# Shaping a nanobody against a pilus assembly protein

The target is a pilus assembly protein from Verrucomicrobiae, or possibly one domain of it.

Target sequence: MKHAVLLDTGPLVALLDRRDQWHAWAKDAAKQVRLPWLTTEAILTEACFLLASHSDALKQIEAYASRGAFQLLPLTADALRTALSIMRKYADVPMSFADASLVLNSELQPQASIFTLDSDFSIYRRQDGTPLQLLAPFAA

The binder is a nanobody of 116 residues.

Starting sequence: EVQLVESGGGLVQAGGSLRLFCAASGFTVSDYIIAWLRQAPGKRREWVALINQRGVINYADSVKDRFTISRDNAKNTVSLQMNSLKPEDTAIYFCARWLRRDFDLWGQGTQVTVSS

Structure prediction before any mutation:
Amino acid sequence: MKHAVLLDTGPLVALLDRRDQWHAWAKDAAKQVRLPWLTTEAILTEACFLLASHSDALKQIEAYASRGAFQLLPLTADALRTALSIMRKYADVPMSFADASLVLNSELQPQASIFTLDSDFSIYRRQDGTPLQLLAPFAA
Amino acid sequence: EVQLVESGGGLVQAGGSLRLFCAASGFTVSDYIIAWLRQAPGKRREWVALINQRGVINYADSVKDRFTISRDNAKNTVSLQMNSLKPEDTAIYFCARWLRRDFDLWGQGTQVTVSS
């Protein structure tokens, strides 16, 4: 059964860069996830920056976008305040704004797993204190 | 001074077994995700197995059911038991510590050669 995901930067980069050591894992994991991938502008900003030297990767992102593969979740004023609050809570981990954008949206998308290669997501928690659901090589 | 040092590599015939060891110094292995990766000639480095801080273990599909990762906290080591070895398992095997989004510490690697 395919699952909805909140897409993090790591798996997107790994899918689009054949040299990434997680490329094969990311390809296999992506077969198990439902389109569209839920994500945020912050995540795409990060991914495009990391892939800037990979001219074909940006074309691939455009192709995915043209086919409706991404569903961008909005950054409202309330979402911004929530993201900053989460970042302050995890200042010692720490947490990037892009990470916070996925954590806050995990509350609104309770069935979605966070599709990630970032082990810090094992540290972050939902508002009720429960662990986040993860699709990652280091998660059960 | 943090270090990872691999040992146990060598030449083995197809169908045979080897056990690799990864000794850590300067940090406690159970505080981190530790992984084994390998690199065959002319190929990109690929992950093989990992164990996280809570003891959760995952394997690459190509080695599942043949390789076993384990951790010995008293000796501060991680090991990889490799059974039913195939010529395509020939590679330099590295242990590495995962920090956040990437491996921040690598061993020197140990050569495993599987003859047909």
């Amino acid at each position: 059964m395919k699952h909805a995901v909140l897409l993090d930067t790591g798996p997107l980069v790994a899918l689009l860069d054949r040299r990434d050591q997680w490329h094969a894992w990311a390809k296999d994991a992506a077969k198990q996830v439902r389109l569209p991938w839920l994500t945020t502008e912050a995540i795409l900003t990060e991914a495009c920056f990391l892939l800037a030297s990979h001219s074909d990767a940006l074309k691939q992102i455009e192709a995915y976008a043209s086919r409706g593969a991404f569903q961008l979740l909005p950054l409202t004023a309330d979402a911004l305040r929530t993201a900053l609050s989460i970042m302050r809570k995890y200042a010692d981990v720490p947490m990037s704004f892009a990470d916070a954008s996925l954590v806050l949206n995990s509350e609104l998308q309770p069935q979605a797993s966070i599709f990630t290669l970032d082990s810090d997501f094992s540290i972050y928690r939902r508002q009720d204190g429960t662990p986040l659901q993860l699709l990652a090589p280091f998660a059960a | 001074e943090v270090q990872l040092v691999e040992s146990g590599g060598g030449l083995v015939q197809a169908g045979g077994s080897l056990r690799l060891f990864c000794a850590a110094s300067g940090f406690t292995v159970s505080d981190y995700i530790i992984a084994w990766l390998r690199q065959a000639p002319g190929k990109r480095r690929e992950w093989v197995a990992l164990i996280n801080q809570r003891g959760v273990i995952n394997y690459a599909d190509s080695v599942k059911d043949r390789f076993t990762i384990s951790r010995d906290n008293a000796k501060n080591t991680v090991s990889l038991q490799m059974n039913s070895l195939k010529p395509e398992d020939t590679a330099i095997y590295f242990c590495a510590r995962w920090l956040r989004r990437d491996f921040d510490l690598w061993g020197q690697g140990t050569q495993v050669t599987v003859s047909s």

The target's site combines aromatic and nonpolar groups (Trp22, Leu117, Pro137, Phe138) with acidic ones (Glu46, Asp118, Asp120), mostly in loops and partly in helices. Numbering runs sequentially along each chain and follows no antibody scheme.

Every structure and every effect on binding here is a computational judgment, not a measurement. Each candidate is made from, and compared with, the best design so far, called the parent.

## 1. Position 50, arginine

With arginine in place of the binder's Leu50, predicted binding deteriorates. The leucine, in CDR2, rests against the target's Pro137 and Phe138, whereas the variant has no reliably modelled placement. A long, charged side chain probably suits this nonpolar patch poorly. Leucine stays.

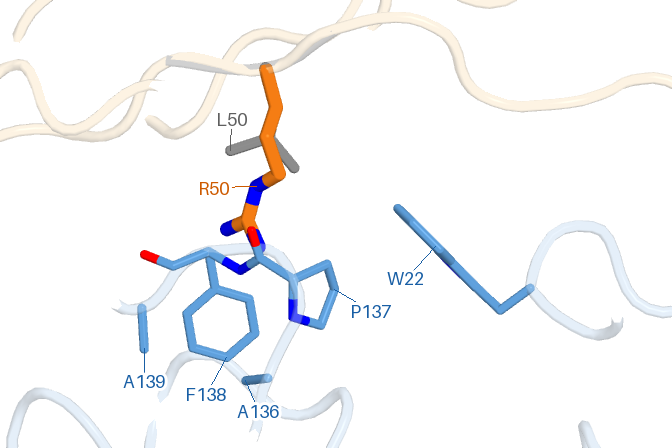
Arginine in place of Leu50, overlaid on the parent's pose near target Pro137 and Phe138, with the old side chain gray, the new one orange and target residues blue. In every panel, a dashed line is a polar contact in that particular model; a bond that most other predictions lack is treated as absent in the text.

## 2. Position 101, valine

In the candidate with valine in place of Arg101, the predicted bond with the target is weaker. This CDR3 arginine forms a salt bridge with the target's Glu46 and lies against Asp118. Valine has neither the reach nor the charge to do so, which may explain why the modelled complex becomes uncertain. Arginine is retained.

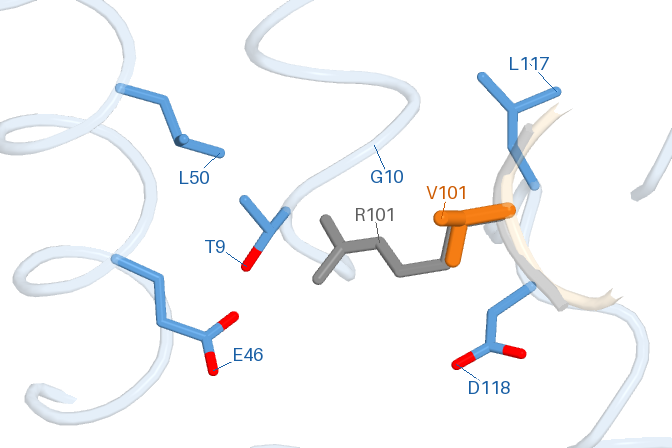
Valine in place of Arg101, near target Glu46, Leu117 and Asp118.

## 3. Position 103, alanine

Bearing alanine in place of Phe103, the binder is predicted to bind less strongly. The CDR3 ring touches the target's Gln21 and Trp22, and without it no dependable arrangement emerges. A methyl group probably covers too little of that surface, so the parent stands.

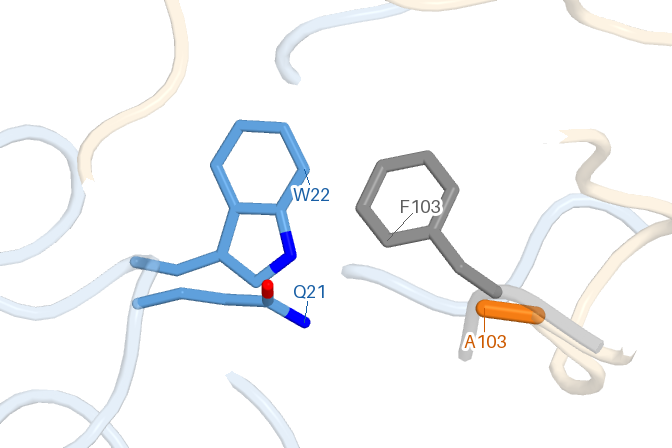
Alanine in place of Phe103, overlaid on the parent's pose beside target Gln21 and Trp22.

## 4. Position 103, glycine

With glycine in place of Phe103, computed binding is weaker than for the parent. The binder's placement is again uncertain. Glycine offers no side chain to the target's Gln21 and Trp22, and may also loosen the loop. Phenylalanine remains.

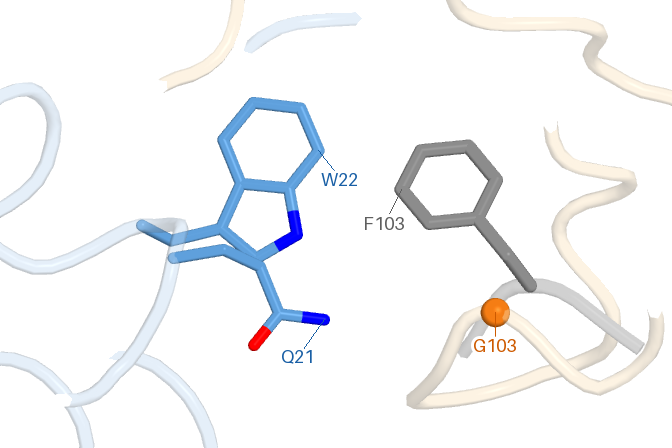
Glycine in place of Phe103, beside target Gln21 and Trp22.

## 5. Position 100, glycine

For predicted binding, glycine in place of Arg100 is beneficial. This CDR3 arginine forms salt bridges with the target's Asp99, Asp118 and Asp120, while its backbone hydrogen-bonds to Ser119. Glycine gives up the salt bridges but keeps the backbone bonds.

The contacts alone do not explain the gain. Possibly the salt bridges barely repay the cost of immobilizing arginine and stripping away its water, or glycine lets the loop settle more comfortably. This candidate becomes the parent.

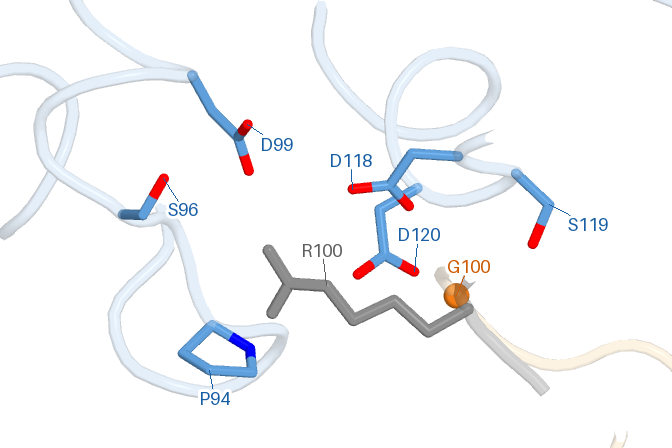
Glycine in place of Arg100, near target Asp99, Asp118, Ser119 and Asp120.

## 6. Position 52, isoleucine

With isoleucine in place of Asn52, predicted binding falls sharply. The CDR2 asparagine hydrogen-bonds to the backbone of the target's Phe138, while the variant cannot be placed with confidence. Isoleucine may be too bulky and nonpolar to sit beside that backbone. It is not adopted.

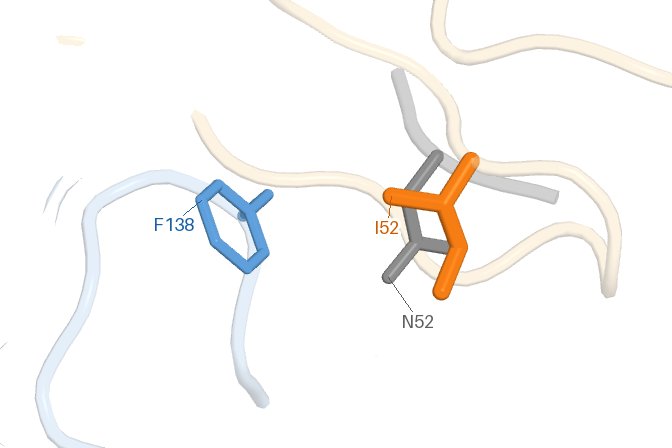
Isoleucine in place of Asn52, beside target Phe138.

## 7. Position 56, isoleucine

With isoleucine in place of Val56, computed binding persists essentially unchanged. Both side chains reach from CDR2 to Ala140, the last residue of the target sequence. The extra carbon finds no new partner, and valine is kept.

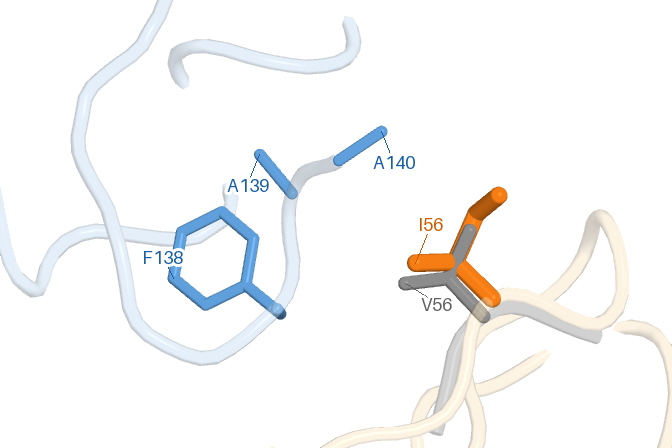
Isoleucine in place of Val56, near target Phe138, Ala139 and Ala140.

## 8. Position 56, threonine

In the candidate with threonine in place of Val56, the modelled bond is about as strong as in the parent. Threonine resembles valine in shape and still touches the target's Ala140. Its hydroxyl gains no hydrogen bond to the target, yet is tolerated, suggesting a partly exposed contact. The parent is unchanged.

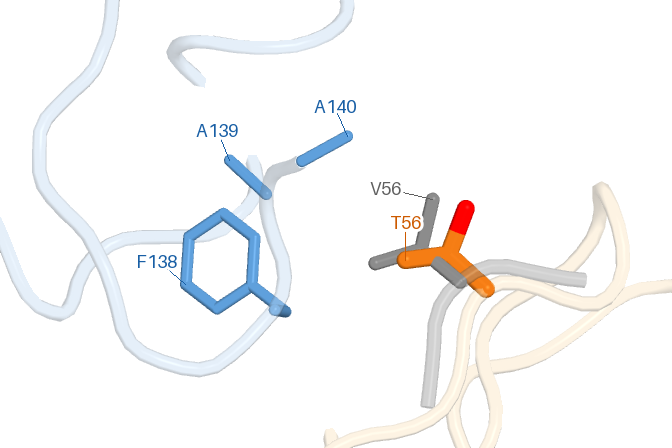
Threonine in place of Val56, near target Ala139 and Ala140.

## 9. Position 103, threonine

Bearing threonine in place of Phe103, the binder is expected to bind with much the same strength. In this parent, the ring touches only the target's Trp22. Threonine trades that contact for a hydrogen bond to Gln21. Elsewhere, the binder's Leu37 meets target Gln21, its Trp47 meets target Trp25, and its Trp98 hydrogen-bonds to the backbone of target Leu117.

These gains plausibly offset the lost ring. Alanine and glycine lack such a hydroxyl, though they also had a different parent. Phenylalanine stays.

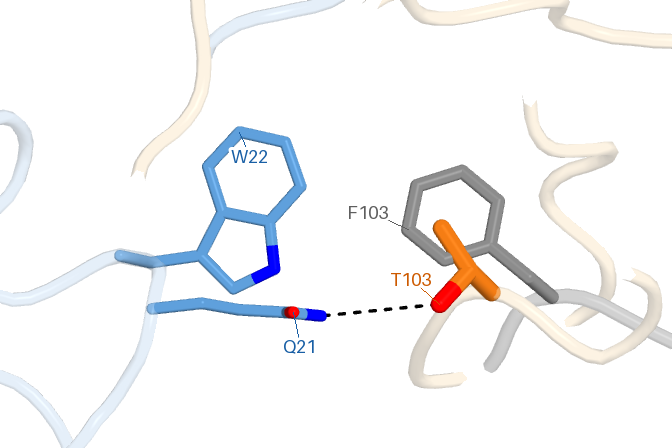
Threonine in place of Phe103, beside target Gln21 and Trp22.

## 10. Position 100, tyrosine

With tyrosine in place of Gly100, predicted binding is far weaker than for the parent. Glycine hydrogen-bonds through its backbone to the target's Ser119, but the variant has no trustworthy modelled position. Since arginine can be accommodated here, size alone is an unlikely cause. A rigid ring may crowd the target loop where a flexible, positive chain does not. Glycine is retained.

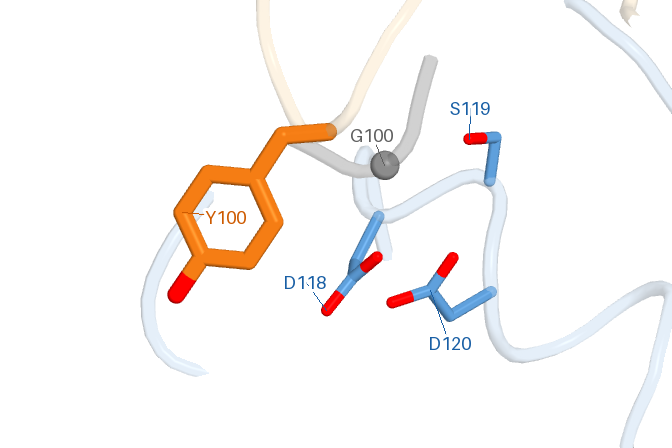
Tyrosine in place of Gly100, near target Asp118, Ser119 and Asp120.

## 11. Position 103, tryptophan

For predicted binding, tryptophan in place of Phe103 is strongly beneficial. The larger ring system keeps the contact with the target's Trp22 and extends to Gln21. The binder's framework also engages target Gln21: Leu37 and Arg45 touch it, and Trp47 forms a hydrogen bond with it, backbone to backbone.

The indole probably fills this space better and helps seat the framework against the target loop. This candidate becomes the parent.

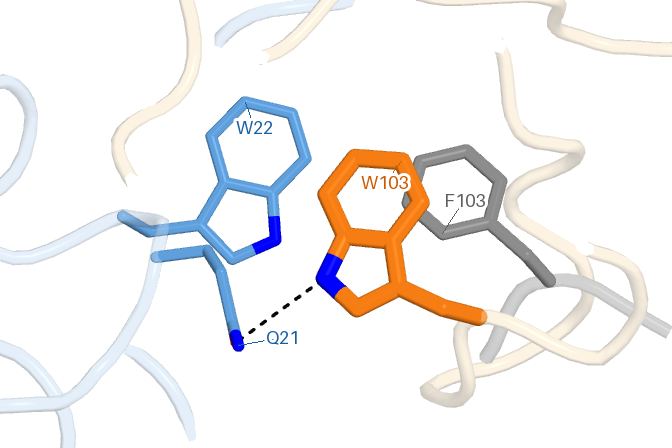
Tryptophan in place of Phe103, beside target Gln21 and Trp22.

## 12. Position 52, threonine

With threonine in place of Asn52, computed binding rises. Asparagine's hydrogen bond to the backbone of the target's Phe138 gives way to close packing against that residue. The bond is thus dispensable in this parent, and its loss may not be what penalizes isoleucine. Threonine is branched like isoleucine but smaller and more polar, which plausibly suits a tight space. It is carried forward.

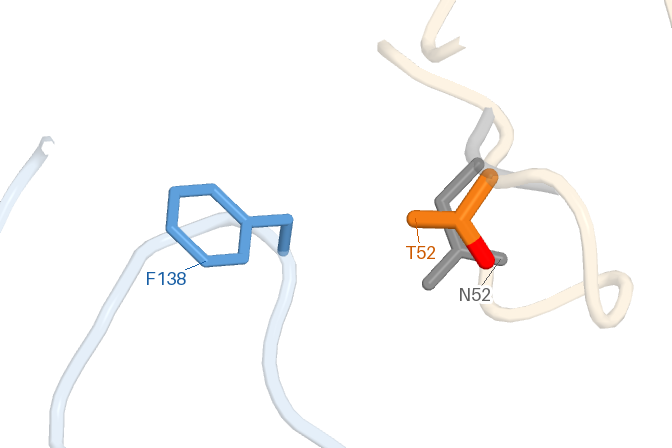
Threonine in place of Asn52, beside target Phe138.

## 13. Position 56, isoleucine

With isoleucine in place of Val56, now alongside Thr52 and Trp103, predicted binding deteriorates greatly. Valine still touches the target's Ala140, while the variant's placement is unresolved. The same replacement is neutral in candidate 7, and the contacts do not explain the difference. The intervening changes may leave less room, though neither is tested separately with isoleucine. Valine stays.

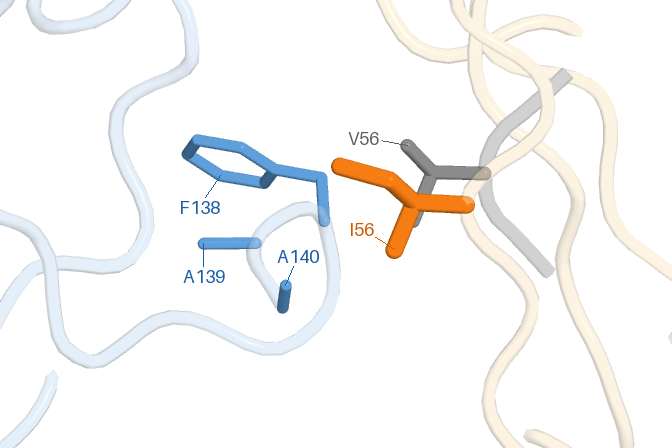
Isoleucine in place of Val56, near target Phe138, Ala139 and Ala140.

## 14. Position 50, tyrosine

In the candidate with tyrosine in place of Leu50, the predicted bond is much weaker than in the parent. Leucine now touches the target's Trp22 as well as Pro137 and Phe138, and tyrosine yields no convincing complex. Like arginine, it is longer and more polar than leucine, so this spot appears to favor a compact, nonpolar group. Leucine is kept.

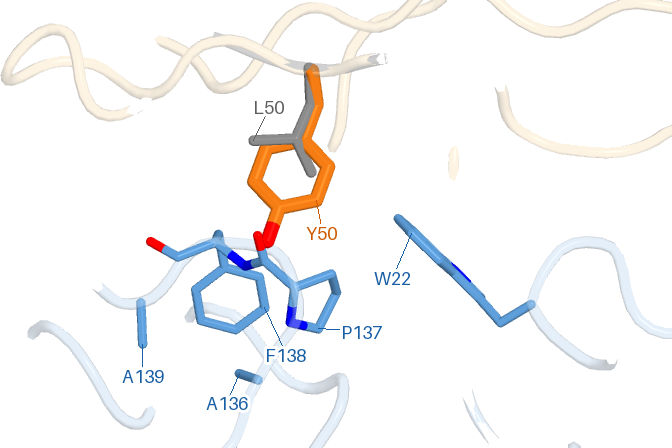
Tyrosine in place of Leu50, overlaid on the parent's pose near target Trp22, Pro137 and Phe138.

## 15. Position 100, tyrosine

Bearing tyrosine in place of Gly100, the binder is again predicted to bind far less strongly. Glycine's backbone bonds to the target's Ser119 give way to an uncertain arrangement. The repeat in a different parent suggests a local mismatch between the ring and the target loop. Glycine remains.

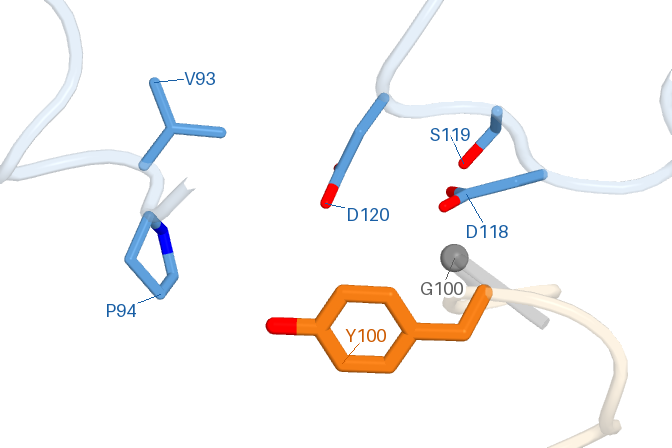
Tyrosine in place of Gly100, near target Pro94, Asp118, Ser119 and Asp120.

## The resulting design

The best design overall is candidate 12, with glycine in place of Arg100, tryptophan in place of Phe103 and threonine in place of Asn52. Its interface is modelled with confidence, and its predicted binding is far better than that of the starting design.

Final sequence: EVQLVESGGGLVQAGGSLRLFCAASGFTVSDYIIAWLRQAPGKRREWVALITQRGVINYADSVKDRFTISRDNAKNTVSLQMNSLKPEDTAIYFCARWLGRDWDLWGQGTQVTVSS

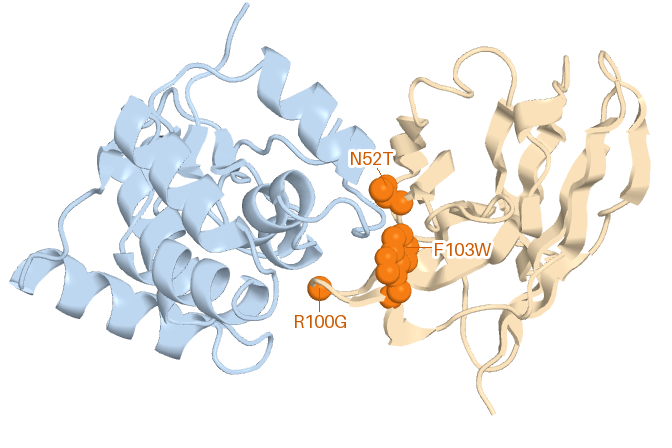
The final complex, with the target pale blue, the binder pale orange and side chains that differ from the start as orange spheres.

## What the target wants from a binder

The predictions favor nonpolar cover for the target's Trp22, Pro137 and Phe138. Leucine suits binder position 50, and tryptophan does best at 103, where threonine only matches phenylalanine. The binder's Ile33, Trp47 and Trp98 also cover this surface, and its Asn58 hydrogen-bonds to the backbone of target Pro137, although these positions are not varied.

Near the target's acidic residues, the predictions favor arginine at binder position 101, paired with Glu46, but glycine at 100, where the backbone bonds to target Ser119. Along the target's tail, they favor small, branched side chains: threonine at binder position 52 and valine at 56.

The replacements predicted to be worth avoiding are arginine or tyrosine at 50, isoleucine at 52, tyrosine at 100, valine at 101, and alanine or glycine at 103. Isoleucine at 56 brings no predicted gain in either parent and a large loss once Thr52 and Trp103 are present.